Biochemist: The target is a glutathione S-transferase from Bacillales, possibly just one domain. Its site is a patch of strands rich in aromatic residues, bordered by acidic side chains. The binder is an antibody Fv.

Target sequence: MIEGLYEAHLPVKDLRCSIQFYQSLGLELAWEGDGIAFIWIERHKSWLGLWEGEEYLTAYHPSLRHVAFRIPFEEMKNSVNWLHSKGIEAVPFGNRASVQPFVRPNQGNASVYFKDPDGNSLEFMSFVSVPDELKQESGKFEMTKWMEIVRLRGEENTL

Starting design: VH: EVQLVQSGAEVKKPGESLKISCKGSGYTLIFTSFGWVRQMPGKGLEWMGIIIEFFGFTRYSPSFQGQVTISADKSISTAYLQWSSLKASDTAMYYCARHSQEFLSSNGFKYWGQGTLVTVSS VL: QSVLTQPPSVSGAPGQRVTISCTGSSSINLSDNEVHWYQQLPGTAPKLLIYGDNERPSGVPDRFSGSKSGTSASLAITGLQSEDEADYYCQSYLRSRRTRVFGGGTKLTVL

Predicted complex (target, then binder):
Amino acid sequence: MIEGLYEAHLPVKDLRCSIQFYQSLGLELAWEGDGIAFIWIERHKSWLGLWEGEEYLTAYHPSLRHVAFRIPFEEMKNSVNWLHSKGIEAVPFGNRASVQPFVRPNQGNASVYFKDPDGNSLEFMSFVSVPDELKQESGKFEMTKWMEIVRLRGEENTL
Amino acid sequence: EVQLVQSGAEVKKPGESLKISCKGSGYTLIFTSFGWVRQMPGKGLEWMGIIIEFFGFTRYSPSFQGQVTISADKSISTAYLQWSSLKASDTAMYYCARHSQEFLSSNGFKYWGQGTLVTVSS
Amino acid sequence: QSVLTQPPSVSGAPGQRVTISCTGSSSINLSDNEVHWYQQLPGTAPKLLIYGDNERPSGVPDRFSGSKSGTSASLAITGLQSEDEADYYCQSYLRSRRTRVFGGGTKLTVL
């Protein structure tokens, strides 16, 4: 029945500023007008709505003002540097001190967090191929450590 | 070229329902909107609201919120303005309008229909 | 009673310059909002003359120009011609009210 996410919406203070921010992430503007912009996530299929107004003052909560974008895993390891090249600083998630990408083995994904100009929480996420012995692991592995673990296992299994 | 063709003039009595139409051609529907504008006899222009059917977005002027319904049928490139119960004060010329495809921002209405005169009298 | 105030009428002789003002009410700051201008000839639909404060659509003569200063916008018409006799409306999307508004309109008479 459900085939995917069709749209998501975020409040913003300054619509033109926010359009430029999301365009700097490589997203294409679909339409703008009357204090609203629609930004393609998947062209002609799904979009992000940006709504100019005082609602940008709504306090953050994990269930509010958060959007995650899917990116290829090969892009995840450089994501902090890529964001920095756009003038964007990655932020830590939860009680972690590091801003680097991390893997959740039991979810089979990797994540990096950042903010838009209004403090909306943004995330890049990727699918991750997880070794069978780690698929039940509930911890979070920083990307450097994860890549080392995978490299060592590749050396053990390859000839 | 872009064209907006509106339905013909209407003569109605108070309390009757009415739905007038605006059919567009010569553009892609995705990147623009249909706006409605009222002009009462001898008066100025009043913005009523806008619809962007593809995104499921409709906005009304506060003066018209709850007074009319704006809708569209993308399959035939047609927007509608509808009253459930007309009043004599609804007597006016009604224009549809839309933004240029050359302008992705809400800069103004470049394309206008010819207008639909609605007369409501007993 | 629009929140965008225009003079009810202006007049000028052929060849002269006229201006039409559009001023927000005390709570409306037009410096934050783009202003558009329309011409309506008798018995016809409005025509877009100026958008984004000062931009002309293709096909609009350069004797029509728009400007904005402080809380007021202006439409200027130079080289006035008899066919310029019409009603003129400003329009803006007002961010504070999340709505579009037309000005009350100005009748231009060519003497």

Structural biologist: All structures and outcomes here are computed predictions, untested by experiment. HC and LC mark the binder's heavy and light chains, each numbered sequentially; unprefixed residues belong to the target.

Biochemist: How does the first trial, HC H99Q with HC L104R, fare?

Structural biologist: It ranks about the same, so the start remains the working design. In CDR-H3, either residue at HC 99 only grazes W31. Backbone hydrogen bonds from HC 104 and HC S106 to E32 disappear, as does HC S105's packing there, while HC S33 gains contact with W31.

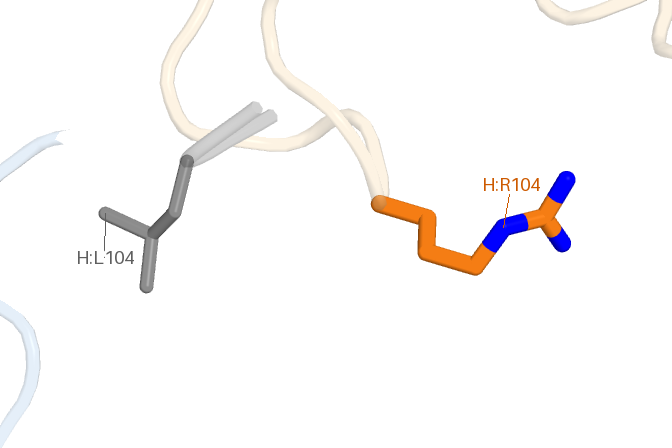
HC L104R, with the old binder overlaid on the new pose and no target residue near enough to draw; close-ups show old side chains gray, new ones orange and target residues blue. The close-ups each come from a single predicted structure, whose polar contacts are dashed; a bond that most other predictions lack is treated as absent in the text.

Biochemist: What about HC R59L, LC Y93F and LC R98K?

Structural biologist: Predicted affinity falls, and they are dropped. HC R59 and LC Y93 originally hydrogen-bond to D34's backbone, and LC R98 forms a salt bridge with E55. Leucine and phenylalanine side chains cannot donate such bonds, a possible cause, but the new pose is too uncertain to interpret.

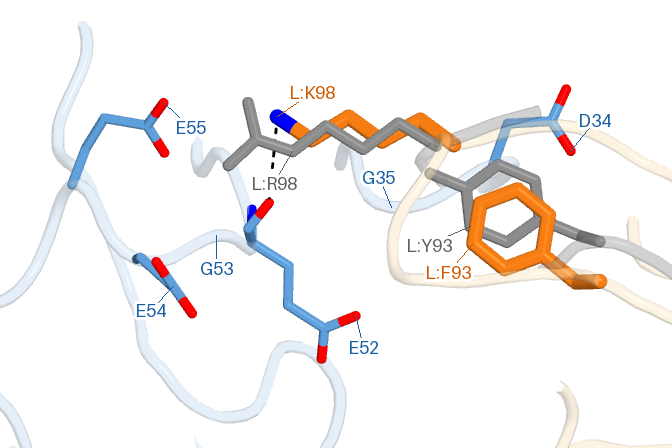
LC Y93F and LC R98K with target D34, G35, E52 and E55.

Biochemist: And HC H99Q with LC R98Q?

Structural biologist: That pair ranks better and enters the working design. HC Q99 now rests against W31 and hydrogen-bonds to E32's backbone. LC Q98 trades the E55 salt bridge for a hydrogen bond to E52's backbone. HC F31 also gains F38 and W47, though HC S106 loses its E32 bond. Neither mutation can take sole credit.

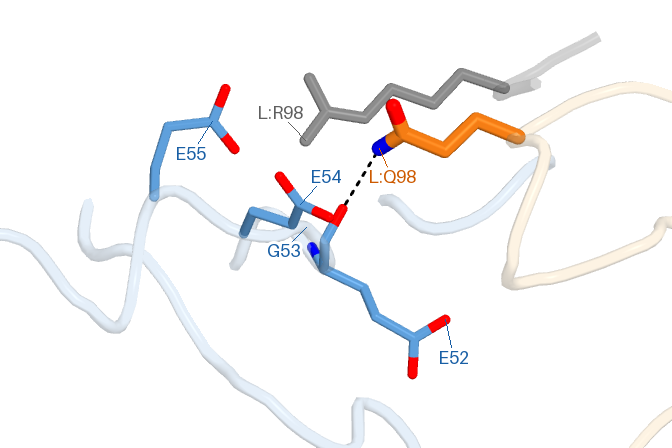
LC R98Q with target E52, G53, E54 and E55.

Biochemist: What does HC F55I do?

Structural biologist: Predicted affinity rises, and it is kept. In CDR-H2, the phenylalanine contacts F38, whereas isoleucine meets both F38 and W51. The smaller, branched side chain probably fits these rings better. LC R95 stops packing against E52.

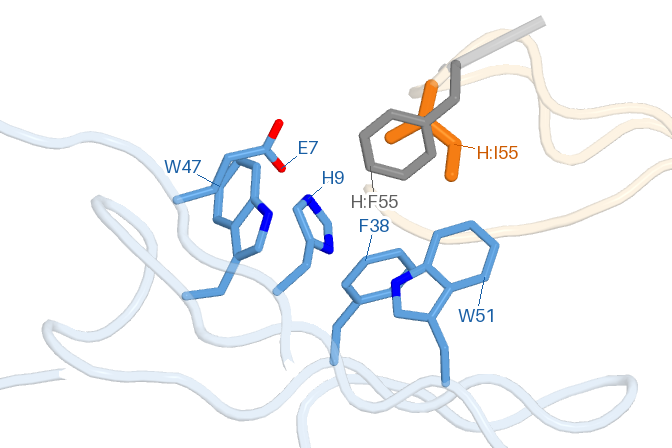
HC F55I with target F38, W47 and W51.

Biochemist: And LC I28V?

Structural biologist: The ranking holds steady, so it is not adopted. Neither side chain at this CDR-L1 position touches the target consistently.

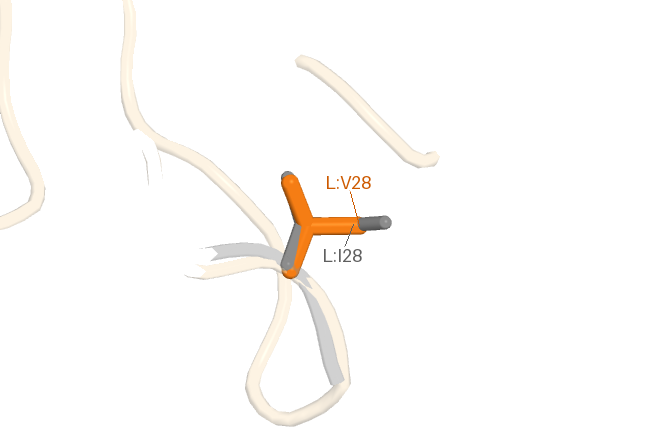
LC I28V, with no target residue near enough to draw.

Biochemist: How about HC F54H with HC L104R?

Structural biologist: Predicted affinity hardly moves, and the working design stands. Histidine's ring lies against W47 as phenylalanine's does. Arginine gives up leucine's packing against L29 and A30 and its backbone bond to E32. New contacts, HC Q101 with W31 and LC R95 with E52, may compensate.

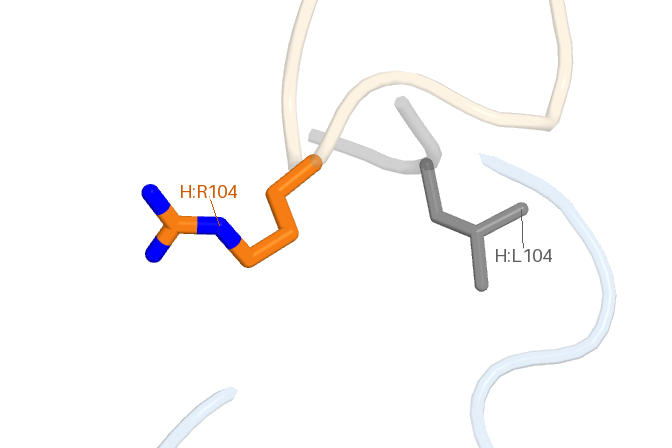
HC L104R, with the old binder overlaid on the new pose and no target residue in drawing range.

Biochemist: And HC F54H with LC T99I?

Structural biologist: They rank about level, and neither is kept. Histidine retains W47 and adds F38, while LC 99, in CDR-L3, makes no lasting contact either way.

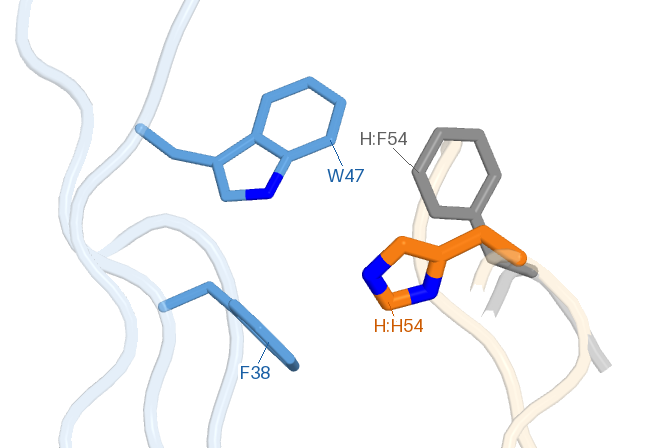
HC F54H with target F38 and W47.

Biochemist: What about HC L104R alone?

Structural biologist: Predicted affinity is essentially unchanged, so leucine stays. The L29, A30 and E32 contacts vanish, while LC R95 again packs against E52. Those CDR-H3 contacts seem dispensable.

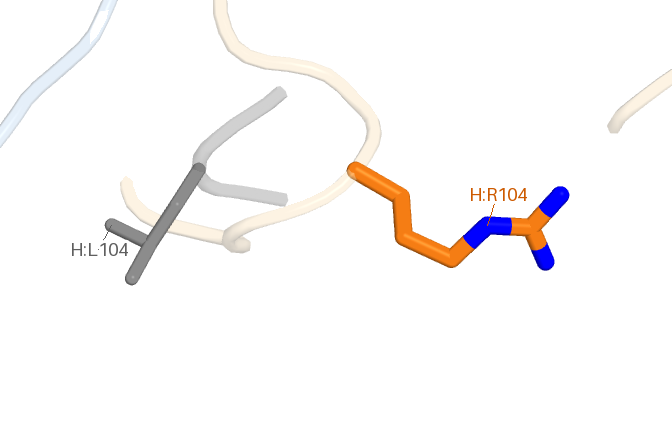
HC L104R, with the old binder superimposed on the new pose and no target residue close enough to show.

Biochemist: What happens with HC F31V, HC S33D and LC R100G?

Structural biologist: The design ranks far worse and is discarded. Beforehand, HC F31 in CDR-H1 nestles among A30, W31, F38, W40 and W47, HC S33 skims W31, and LC R100 forms a salt bridge with D34. No reliable pose emerges afterwards. Valine may underfill the aromatic patch, aspartate may repel nearby acids, and glycine cannot make the bridge, but their effects are inseparable here.

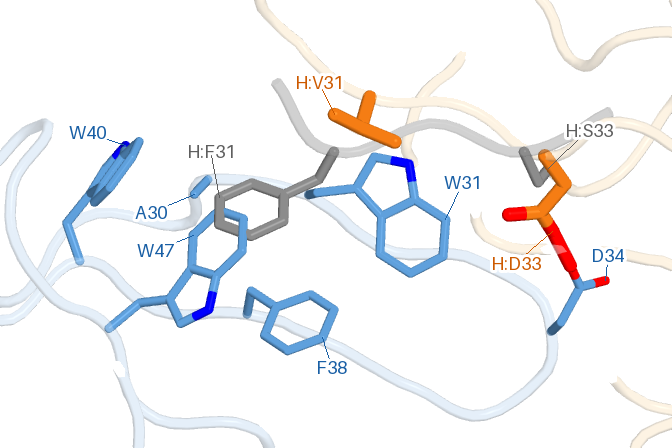
HC F31V and HC S33D with target A30, W31, D34, F38, W40 and W47.

Biochemist: And HC S33M, HC F54H and HC F103K?

Structural biologist: Predicted affinity rises, and all three join the working design. Methionine extends across W31, G33 and D34, where serine only skims W31. HC H54 keeps W47, and HC 103 has no stable contact before or after. HC Q99 gains a hydrogen bond to W31, while LC Y93 loses its bond to D34. Methionine's reach is a plausible explanation, though it is not isolated.

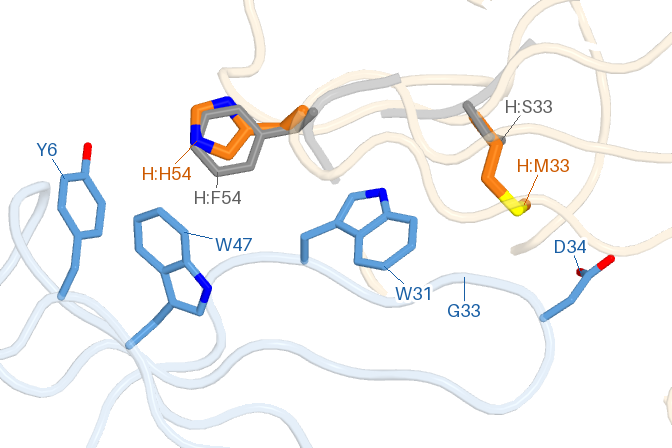
HC S33M and HC F54H with target W31, G33, D34 and W47.

Biochemist: How do HC R59G and HC N107S fare?

Structural biologist: They rank worse and are set aside. Glycine loses arginine's hydrogen bond to D34's backbone, and HC I30 comes away from H44. HC 107 has only glancing contacts either way, so I suspect the lost arginine matters more.

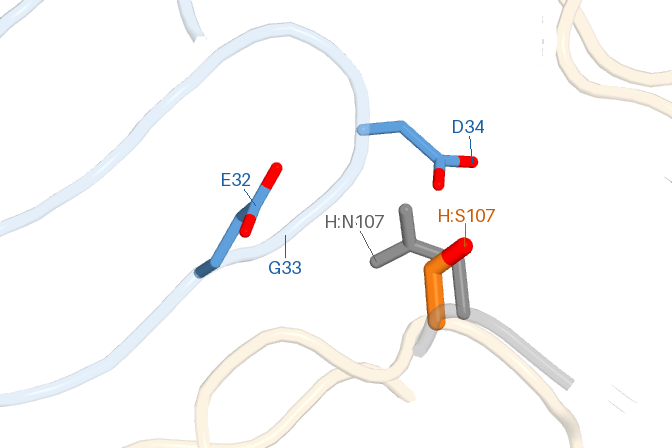
HC N107S with target E32, G33 and D34.

Biochemist: What about HC I55N, LC Y93W and LC Q98R?

Structural biologist: Here predicted affinity falls, so none carries forward. Polar asparagine loses W51 and scarcely reaches F38, suggesting that this spot prefers a hydrophobic partner. Tryptophan keeps tyrosine's D34 contact but loses G35, and arginine swaps the E52 backbone bond for the E55 salt bridge. Any of them could contribute.

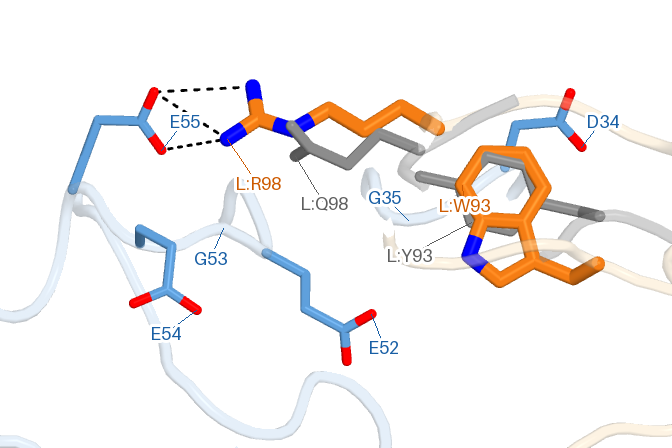
LC Y93W and LC Q98R with target D34, G35, E52 and E55.

Biochemist: And HC L104E?

Structural biologist: It ranks much the same and is not kept. Leucine's contact with L29 goes, and glutamate finds no regular partner.

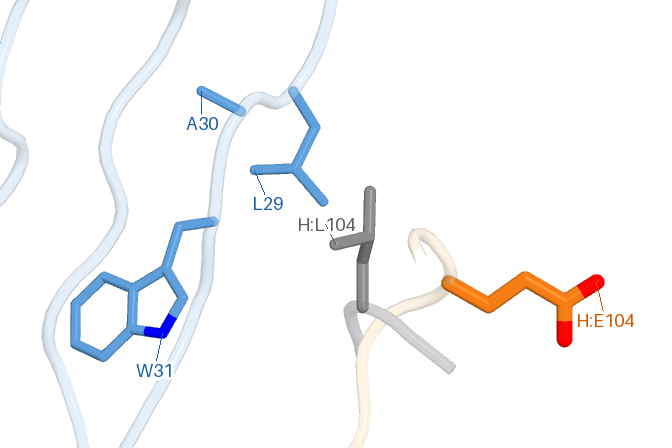
HC L104E with target L29, A30 and W31.

Biochemist: What does HC L104R do in this working design?

Structural biologist: Predicted affinity stays level, and leucine remains. Arginine leaves L29 and merely brushes R16 and E32.

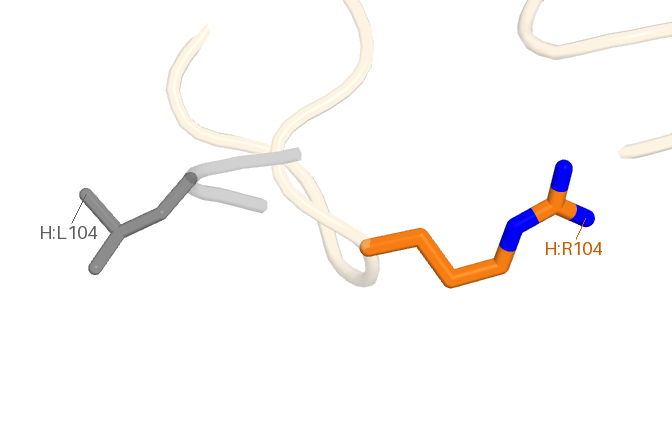
HC L104R, with the old binder laid over the new pose and no target residue near enough to draw.

Biochemist: And HC L104F?

Structural biologist: There is no real change in rank, so it is passed over. Phenylalanine preserves the L29 contact, and its extra bulk apparently adds nothing.

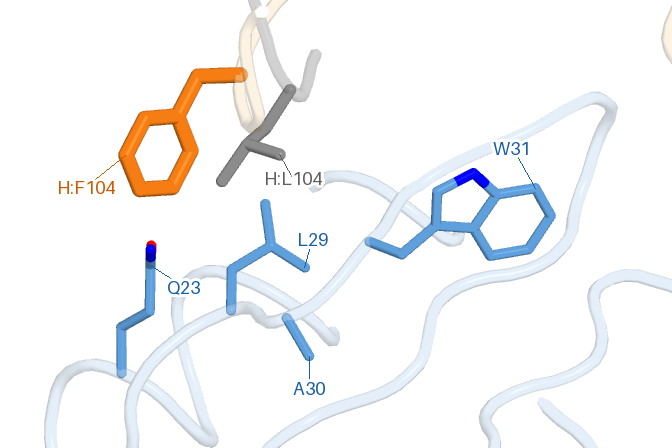
HC L104F with target Q23, L29, A30 and W31.

Biochemist: How about HC Q99H, HC L104E and LC Q98R?

Structural biologist: Together they rank about the same, leaving the working design intact. Histidine keeps the W31 packing and E32 backbone bond but loses the hydrogen bond to W31. Glutamate leaves L29, and arginine exchanges the E52 bond for G53 packing and the E55 bridge. Among other shifts, LC Y93 regains its D34 bond and HC H54 moves from W47 to F38. The glutamines thus seem replaceable in this setting.

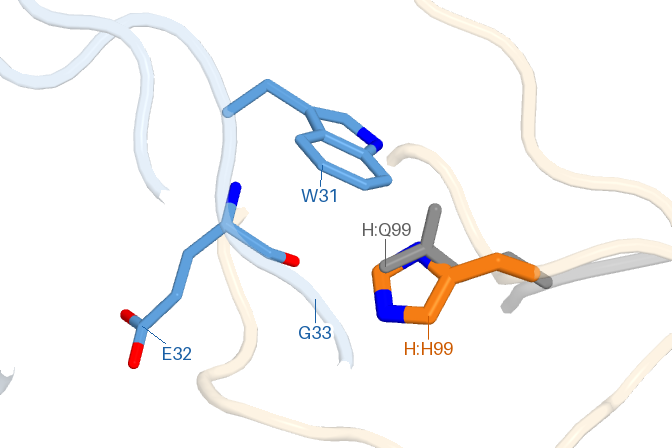
HC Q99H with target W31, E32 and G33.

Biochemist: Which design is best overall?

Structural biologist: The one from the tenth trial, carrying HC S33M, HC F54H, HC F55I, HC H99Q, HC F103K and LC R98Q. It ranks far better than the start, with moderate confidence in its predicted interface.

Final design: VH: EVQLVQSGAEVKKPGESLKISCKGSGYTLIFTMFGWVRQMPGKGLEWMGIIIEHIGFTRYSPSFQGQVTISADKSISTAYLQWSSLKASDTAMYYCARQSQEKLSSNGFKYWGQGTLVTVSS VL: QSVLTQPPSVSGAPGQRVTISCTGSSSINLSDNEVHWYQQLPGTAPKLLIYGDNERPSGVPDRFSGSKSGTSASLAITGLQSEDEADYYCQSYLRSRQTRVFGGGTKLTVL

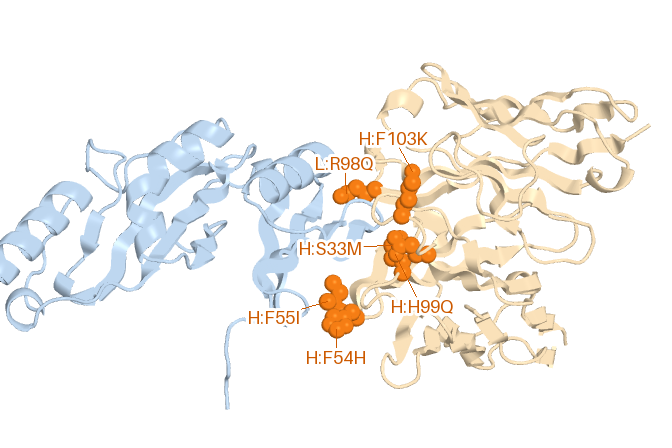
The final complex, with the target pale blue, the binder pale orange and side chains that differ from the start as orange spheres.

Biochemist: So what does this target want from a binder?

Structural biologist: The predictions favor hydrophobic cover for its aromatic strands: a large ring at HC 31, methionine at HC 33 over W31, and isoleucine at HC 55 against F38 and W51, the only gain traced to a single mutation. HC I30, HC I52 and HC F57 complete that cover but are never varied.

Around it, they favor hydrogen-bond donors, HC R59 and HC Q99, for the backbone of D34 and E32, tyrosine at LC 93 against D34 and G35, and arginines at LC 95 and LC 100 to pair with E52 and D34. HC 54 accepts phenylalanine or histidine, and HC 104 tolerates hydrophobic residues or either charge.

Judging from combined mutations, the predictions argue against shrinking HC F31, putting an acid at HC 33, making HC 55 polar, or removing the arginines that hold D34.